Nanobody mutations at a Cyclin-T2 interface

Target, the cyclin N-terminal domain of human Cyclin-T2: FFTREQLENTPSRRCGVEADKELSCRQQAANLIQEMGQRLNVSQLTINTAIVYMHRFYMHHSFTKFNKNIISSTALFLAAKVEEQARKLEHVIKVAHACLHPLEPLLDTKCDAYLQQTQELVILETIMLQTLGFEI

Starting nanobody: EVQLVESGGGLVQPGGSLRLSCAASGFTFSTSDVIGWVRRAPGKGEELVARIYLIVGATSYADSVKGRFTISADISKNTAYLQMNSLRVEDTAVYYCAKLKSYLFYDSDGETYWGQGTLVTVSS

Co-folded model of the target and the binder:
Amino acid sequence: FFTREQLENTPSRRCGVEADKELSCRQQAANLIQEMGQRLNVSQLTINTAIVYMHRFYMHHSFTKFNKNIISSTALFLAAKVEEQARKLEHVIKVAHACLHPLEPLLDTKCDAYLQQTQELVILETIMLQTLGFEI
Amino acid sequence: EVQLVESGGGLVQPGGSLRLSCAASGFTFSTSDVIGWVRRAPGKGEELVARIYLIVGATSYADSVKGRFTISADISKNTAYLQMNSLRVEDTAVYYCAKLKSYLFYDSDGETYWGQGTLVTVSS
Repeated sequence: FFTREQLENTPSRRCGVEADKELSCRQQAANLIQEMGQRLNVSQLTINTAIVYMHRFYMHHSFTKFNKNIISSTALFLAAKVEEQARKLEHVIKVAHACLHPLEPLLDTKCDAYLQQTQELVILETIMLQTLGFEI
Repeated sequence: EVQLVESGGGLVQPGGSLRLSCAASGFTFSTSDVIGWVRRAPGKGEELVARIYLIVGATSYADSVKGRFTISADISKNTAYLQMNSLRVEDTAVYYCAKLKSYLFYDSDGETYWGQGTLVTVSS
């Protein structure tokens, strides 16, 4: 958890994001992680771990640089592995797409956009591991 | 003017090697950049053959070149490279360097300029 003083001195605040906007972004990411985790049938412990990873990530990086939607997916993918409830990367990406675009067709896993998202989630997982201080 | 300038192409026999270079002009590479090599063979569309994410040095390759080509970059020299080994006749193409878009970063997109390309011809 983070104090009010810590939340007033974040990378996002230093990049000009207003405090209420940053809190809104954090809540949106937490809500997305909760929804995805429920659809992936992972434990509440796994969901909570992912939410903590997201909050810790954004104490080191700005919301103006890293897309909160892919960070949310990445945090949940990593937390699921840490809590021994691993889910396939394809399933995580499909669920994230469904949560973000509920009125749109399902993501075509044969398209280049999906393949690029797959690789970039793995890259972002590496960045998240480094940010959180995991040995890699 | 923002440019990517390719060099190092030429004629080589099958099994040979070439190293392509891509120098940025009018801008500098940053860790949030993604650089790729795209090739266009006669009568074919574009193929992304290699990609490098400068933030961590992660790479990916088309199956057709995996194990034979290596992409790298030197941010301090503002240059990216494609080492091409074990070249085959089907690798004959014009090779373009590109700054590619990424879903990781809000301020990152693909570069709209491919330069003039450099011709690689593989023939016996």

The site joins a target helix, running through Gln116 to Ile127, with a loop around Lys65 and Phe66. The binder's CDR2 lies against the helix, while CDR3 spans helix and loop and hydrogen-bonds to target Glu120. Numbering is sequential along each chain. All structures here are predictions, and each mutation's effect is inferred from computation rather than measured. Every mutant is made from, and compared with, the best binder so far, called the incumbent.

The mutant carrying Tyr103 to Leu and Leu104 to Phe, both in CDR3, probably underperforms the incumbent in predicted binding. Leu103 keeps the tyrosine's contacts, and Phe104 reaches beyond target Glu120 and Leu124 to Phe66, Ile70, Ile123 and Ile127. Its backbone hydrogen bond moves from target Glu120 to Asn67, however, and binder Lys101 loses its bond to target Gln116. Fitting the ring may disturb its neighbours.

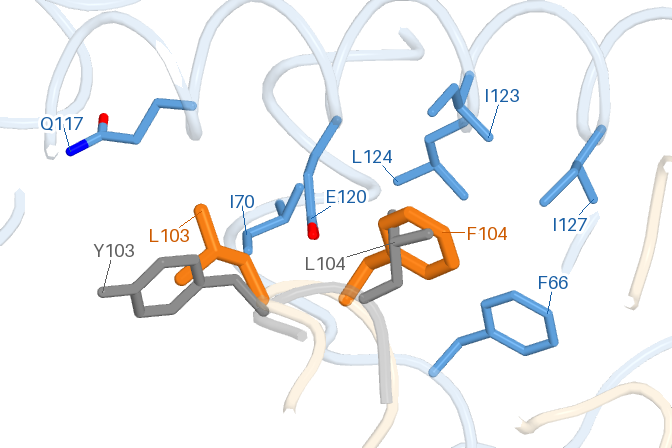
Tyr103 to Leu and Leu104 to Phe (old side chains gray, new orange), with target residues including Phe66, Glu120 and Leu124 in blue. These views use one predicted model apiece and draw its polar contacts as dashes; the text goes by what most predictions agree on, which may be fewer bonds.

The binder is changed by Tyr103 to Lys and Phe105 to Tyr, and severe impairment is predicted. The original rings rest on the target helix and loop respectively, but the mutant cannot be placed reliably, so contacts cannot show which change is responsible.

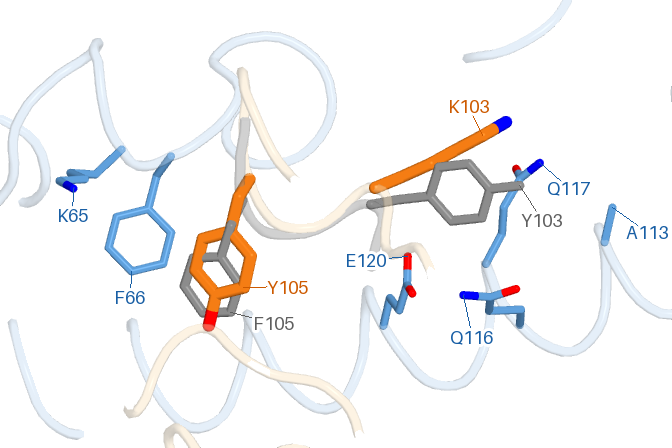
Tyr103 to Lys and Phe105 to Tyr, with target Lys65, Phe66, Gln116 and Glu120.

Modelled next are Val56 to Ile in CDR2 and Tyr103 to Leu, which together appear to leave binding about the same. Ile56 adds target Ile123 and Thr126 to the valine's contact with Ile127, while Leu103 stops packing against target Glu120. These effects may offset each other, and the starting design stays.

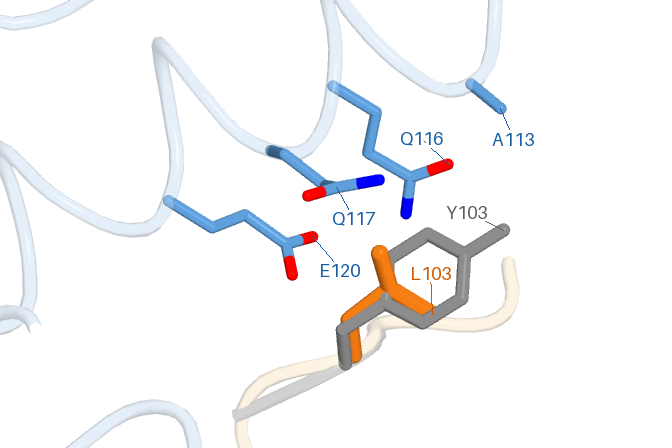
Tyr103 to Leu, with target Gln116, Gln117 and Glu120.

Leu104 to Phe alone is a large loss for predicted binding. The leucine nestles against target Glu120 and Leu124, whereas the mutant has no dependable placement. A rigid ring may fit this space poorly.

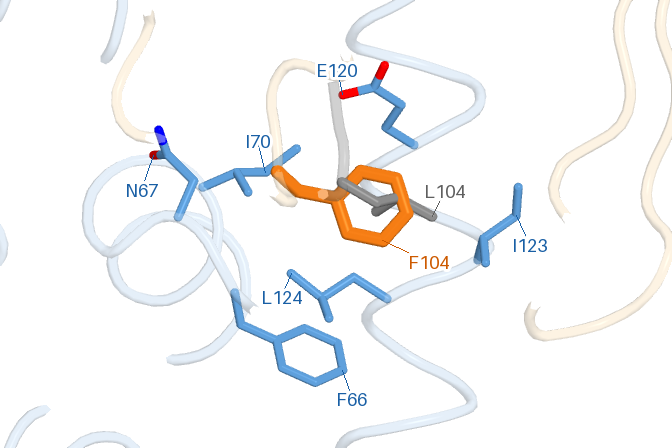
Leu104 to Phe, with target Phe66, Ile70, Glu120 and Leu124.

The Arg51 to Asn mutant, in CDR2, underperforms the incumbent in computed binding. Both residues hydrogen-bond to target Gln119, and CDR3 even gains contacts with the target loop, so the contacts do not explain the decline.

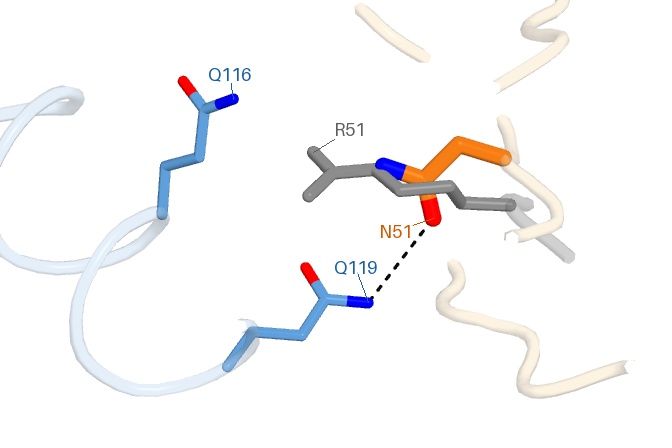
Arg51 to Asn, with target Gln116 and Gln119.

Changing Val56 to Asn and Leu104 to Met brings a predicted enhancement, and this mutant becomes the incumbent. Met104 retains the leucine's contacts, adds packing against target Ile123 and pairs its backbone with that of target Asn67. Position 56 shifts from target Ile127 to Ile123, and the backbone of binder Thr59 replaces Arg51 in bonding to target Gln119. Flexible, unbranched methionine may settle more easily between helix and loop, though neither mutation is tested alone.

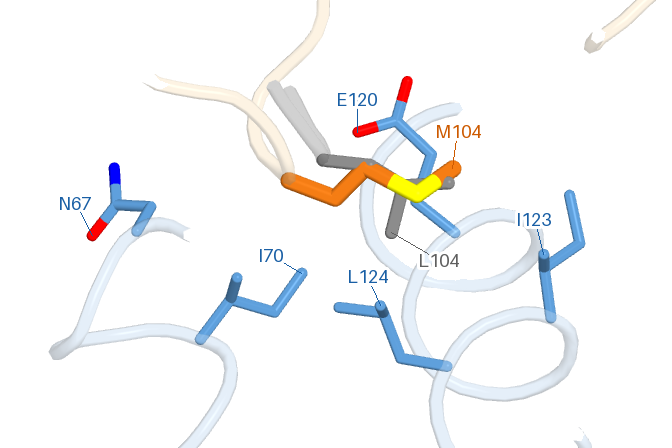
Leu104 to Met, with target Asn67, Glu120, Ile123 and Leu124.

Phe105 to Ile and Tyr106 to Thr are modelled together in CDR3 and probably impair binding. Phe105 lies against target Lys65 and Phe66, while isoleucine only grazes Lys65 and Asn67. Thr106 keeps the tyrosine's backbone bond to target Lys65 and bonds to the backbone of Phe63, Phe66 and Asn67. These polar contacts may not repay the lost aromatic packing.

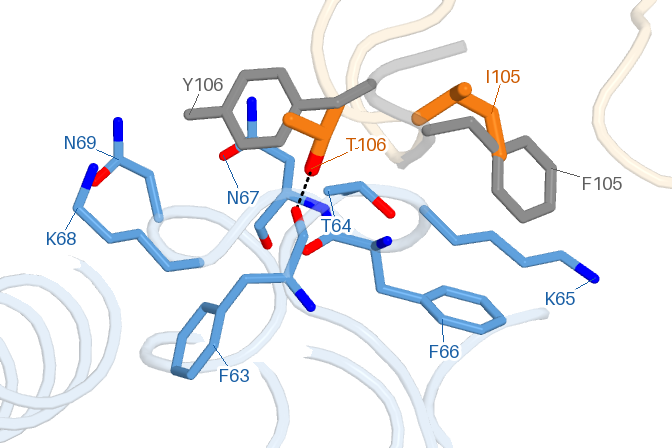
Phe105 to Ile and Tyr106 to Thr, with target residues Phe63 through Asn69.

Ile55 to Leu in CDR2, with Met104 to Tyr, is a large predicted loss. The incumbent's Ile55 touches target Ile127 and its Met104 bridges helix and loop, but the mutant's position is uncertain. The result fits the idea that rings suit position 104 poorly, although Leu55 may contribute.

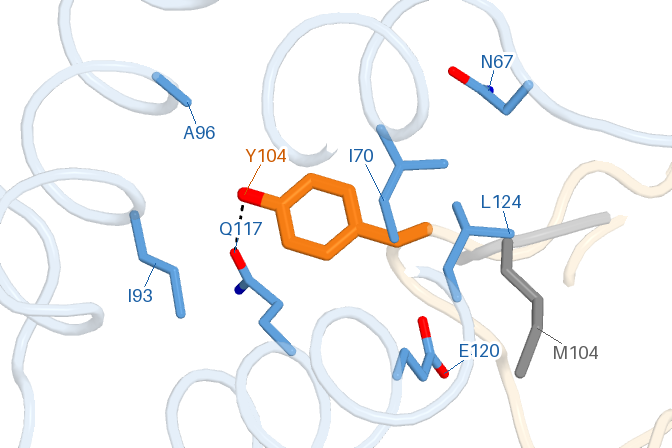
Met104 to Tyr, with target Asn67, Ile70, Glu120 and Leu124.

The mutant with Thr31 to Asp and Tyr106 to Pro outperforms the incumbent in predicted binding and replaces it. In CDR1, Thr31 has no lasting contact, whereas Asp31 forms a salt bridge with target Lys65. Proline, lacking an amide hydrogen and a hydroxyl, gives up the tyrosine's hydrogen bonds to target Lys65 and Asn67, yet lies along Thr64 through Asn67. Charge pairing, a stiffer CDR3 or both could account for the gain.

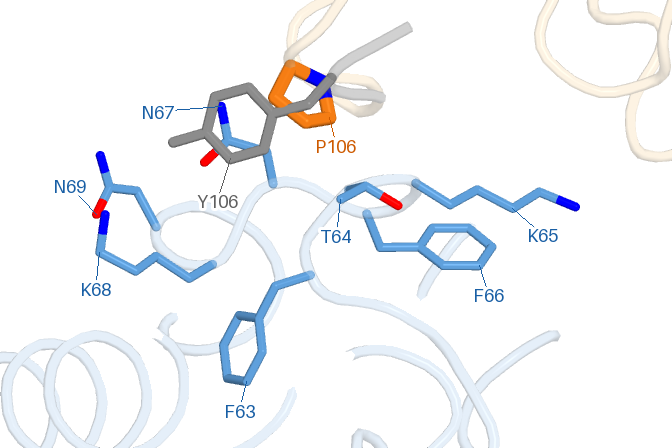
Tyr106 to Pro, with target Thr64, Lys65, Phe66 and Asn67.

The binder is changed by Asp31 to Ser and Ile55 to Leu, and slight impairment follows in the prediction. Leu55 touches target Phe66 and Ile127 just as isoleucine now does. Ser31 reduces the salt bridge with target Lys65 to a hydrogen bond, a plausible cost, though binder Ser60 also loses a bond to target Gln119.

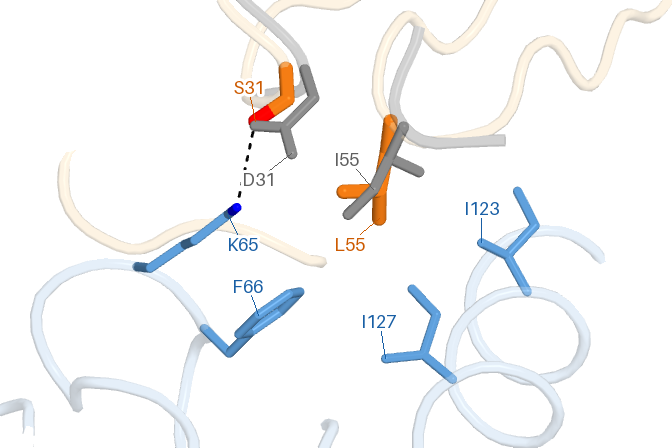
Asp31 to Ser and Ile55 to Leu, with target Lys65, Phe66 and Ile127.

Modelled alone, Asp107 to Ser in CDR3 appears to enhance binding slightly, and it is carried forward. The aspartate has no consistent partner, and serine merely brushes target Thr64, while binder Ser102 loses its hydrogen bond to target Glu120. The contacts offer no clear explanation.

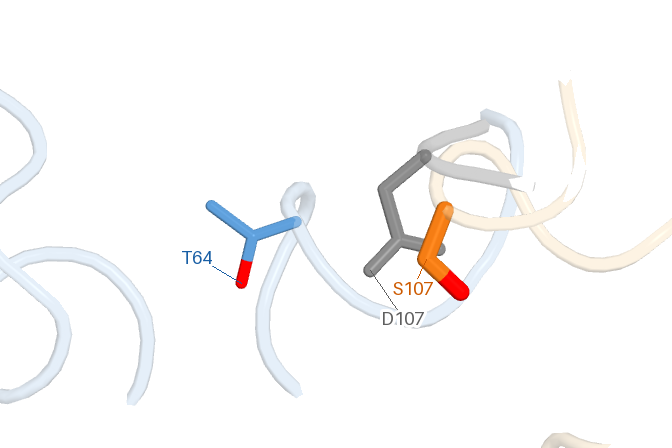
Asp107 to Ser, with target Thr64.

Ile55 to Ala with Pro106 to Tyr is a large loss for computed binding. Tyr106 recovers its hydrogen bonds to target Lys65 and Asn67, but Ala55 leaves target Phe66 and hardly reaches Ile127. Lost hydrophobic packing is a likely cost, perhaps compounded by losing proline's rigidity.

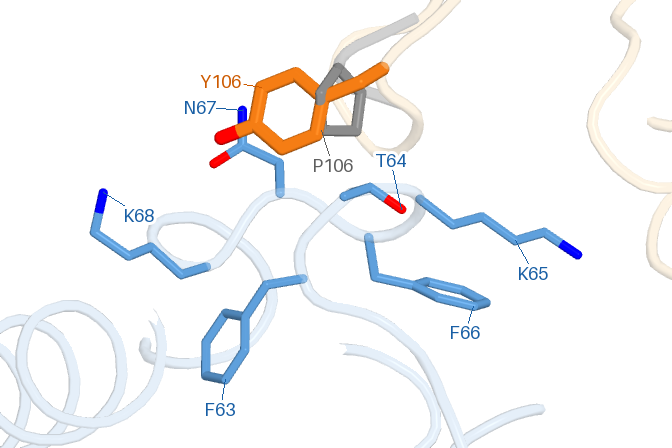
Pro106 to Tyr, with target Thr64, Lys65, Phe66 and Asn67.

The mutant with Tyr53 to Ser and Pro106 to Leu falls far below the incumbent in predicted binding. Tyr53, in CDR2, covers target Gln119, Glu120 and Ile123 and hydrogen-bonds to Glu120. Serine is probably too short to do this, and leucine may loosen CDR3 at the target loop, but no trustworthy arrangement emerges to confirm either idea.

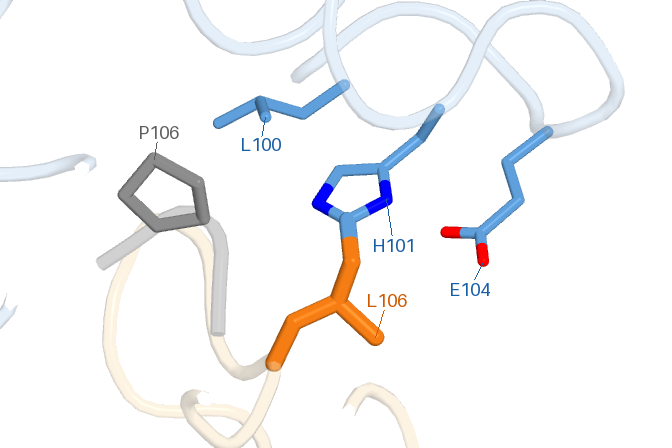
Pro106 to Leu, with the old binder superimposed on the new pose and target Leu100, His101 and Glu104 drawn.

When the only change is Tyr53 to Phe, the predicted result is impairment. The ring keeps its neighbours but cannot hydrogen-bond to target Glu120, and binder Ile55 slips off target Phe66. Binder Ser102 regains its own bond to Glu120, which apparently does not replace the tyrosine hydroxyl.

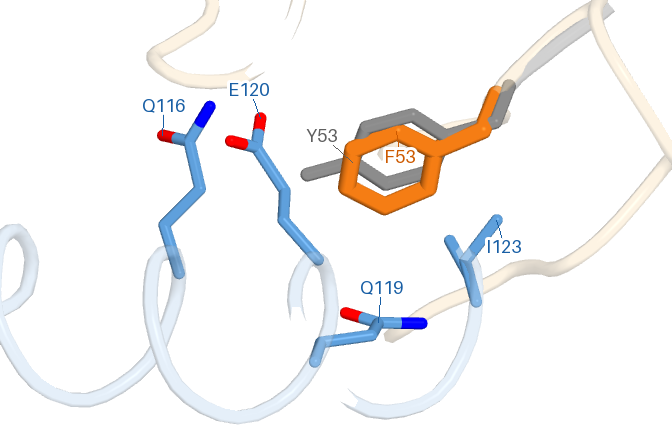
Tyr53 to Phe, with target Gln119, Glu120 and Ile123.

Tyr103 to Ile is modelled and appears to impair binding. Isoleucine still meets target Gln116, Gln117 and Glu120, and adds Ile70 and a backbone bond to Asn67. Those contacts do not explain the loss, though a flat, polar-tipped ring may suit this polar stretch better.

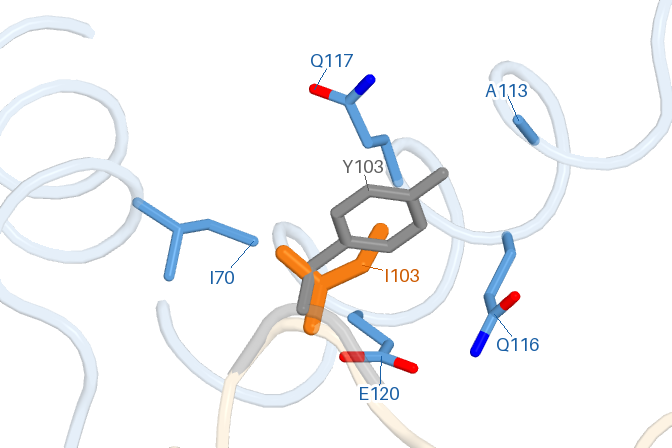
Tyr103 to Ile, with target Ile70, Gln116, Gln117 and Glu120.

Asn56 to Val with Tyr103 to Leu is a loss for predicted binding. Val56 adds contact with target Ile127, while Leu103 gains a backbone bond to target Asn67 but no longer packs against Glu120. This is consistent with a preference for tyrosine at 103, without isolating it.

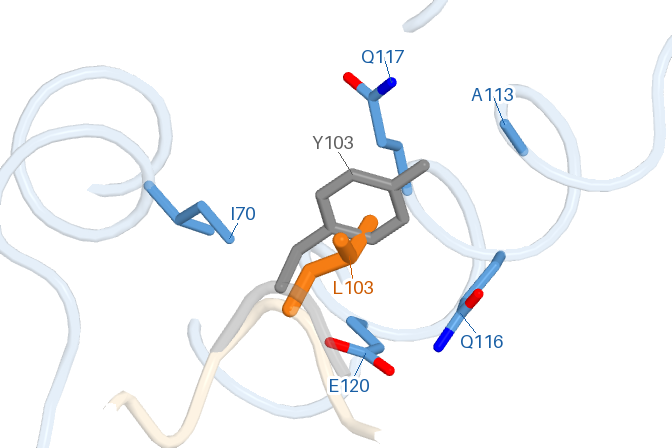
Tyr103 to Leu, with target Ile70, Gln116, Gln117 and Glu120.

The best design overall carries Thr31 to Asp, Val56 to Asn, Leu104 to Met, Tyr106 to Pro and Asp107 to Ser. Its predicted binding is far better than the starting nanobody's, and its interface is modelled with confidence.

Final sequence: EVQLVESGGGLVQPGGSLRLSCAASGFTFSDSDVIGWVRRAPGKGEELVARIYLINGATSYADSVKGRFTISADISKNTAYLQMNSLRVEDTAVYYCAKLKSYMFPSSDGETYWGQGTLVTVSS

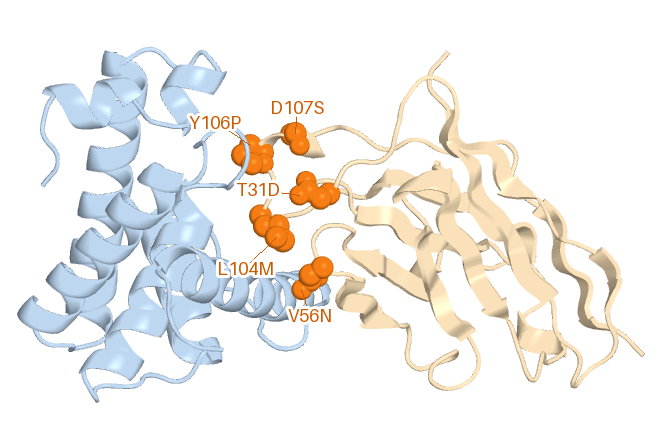
The final complex, with the target pale blue, the binder pale orange and side chains that differ from the start as orange spheres.

Along the target helix, the predictions favor a binder that surrounds Glu120 with a hydroxyl-bearing ring at 53, tyrosine at 103 and a flexible, nonaromatic hydrophobe at 104, best seen as methionine alongside Asn56. Binder Ile55 supplies hydrophobic bulk against target Phe66 and Ile127, and binder Phe105 also rests on Phe66. At the target loop, they favor an acidic binder residue 31 facing Lys65, together with proline at 106, and slightly prefer serine to aspartate at 107.

They disfavor aromatic rings at binder position 104, removing the Tyr53 hydroxyl, isoleucine at 103 and asparagine in place of Arg51. Shrinking Ile55 or replacing Phe105 also looks risky, though that evidence comes only from paired mutations. Extra contacts alone do not ensure better predicted binding.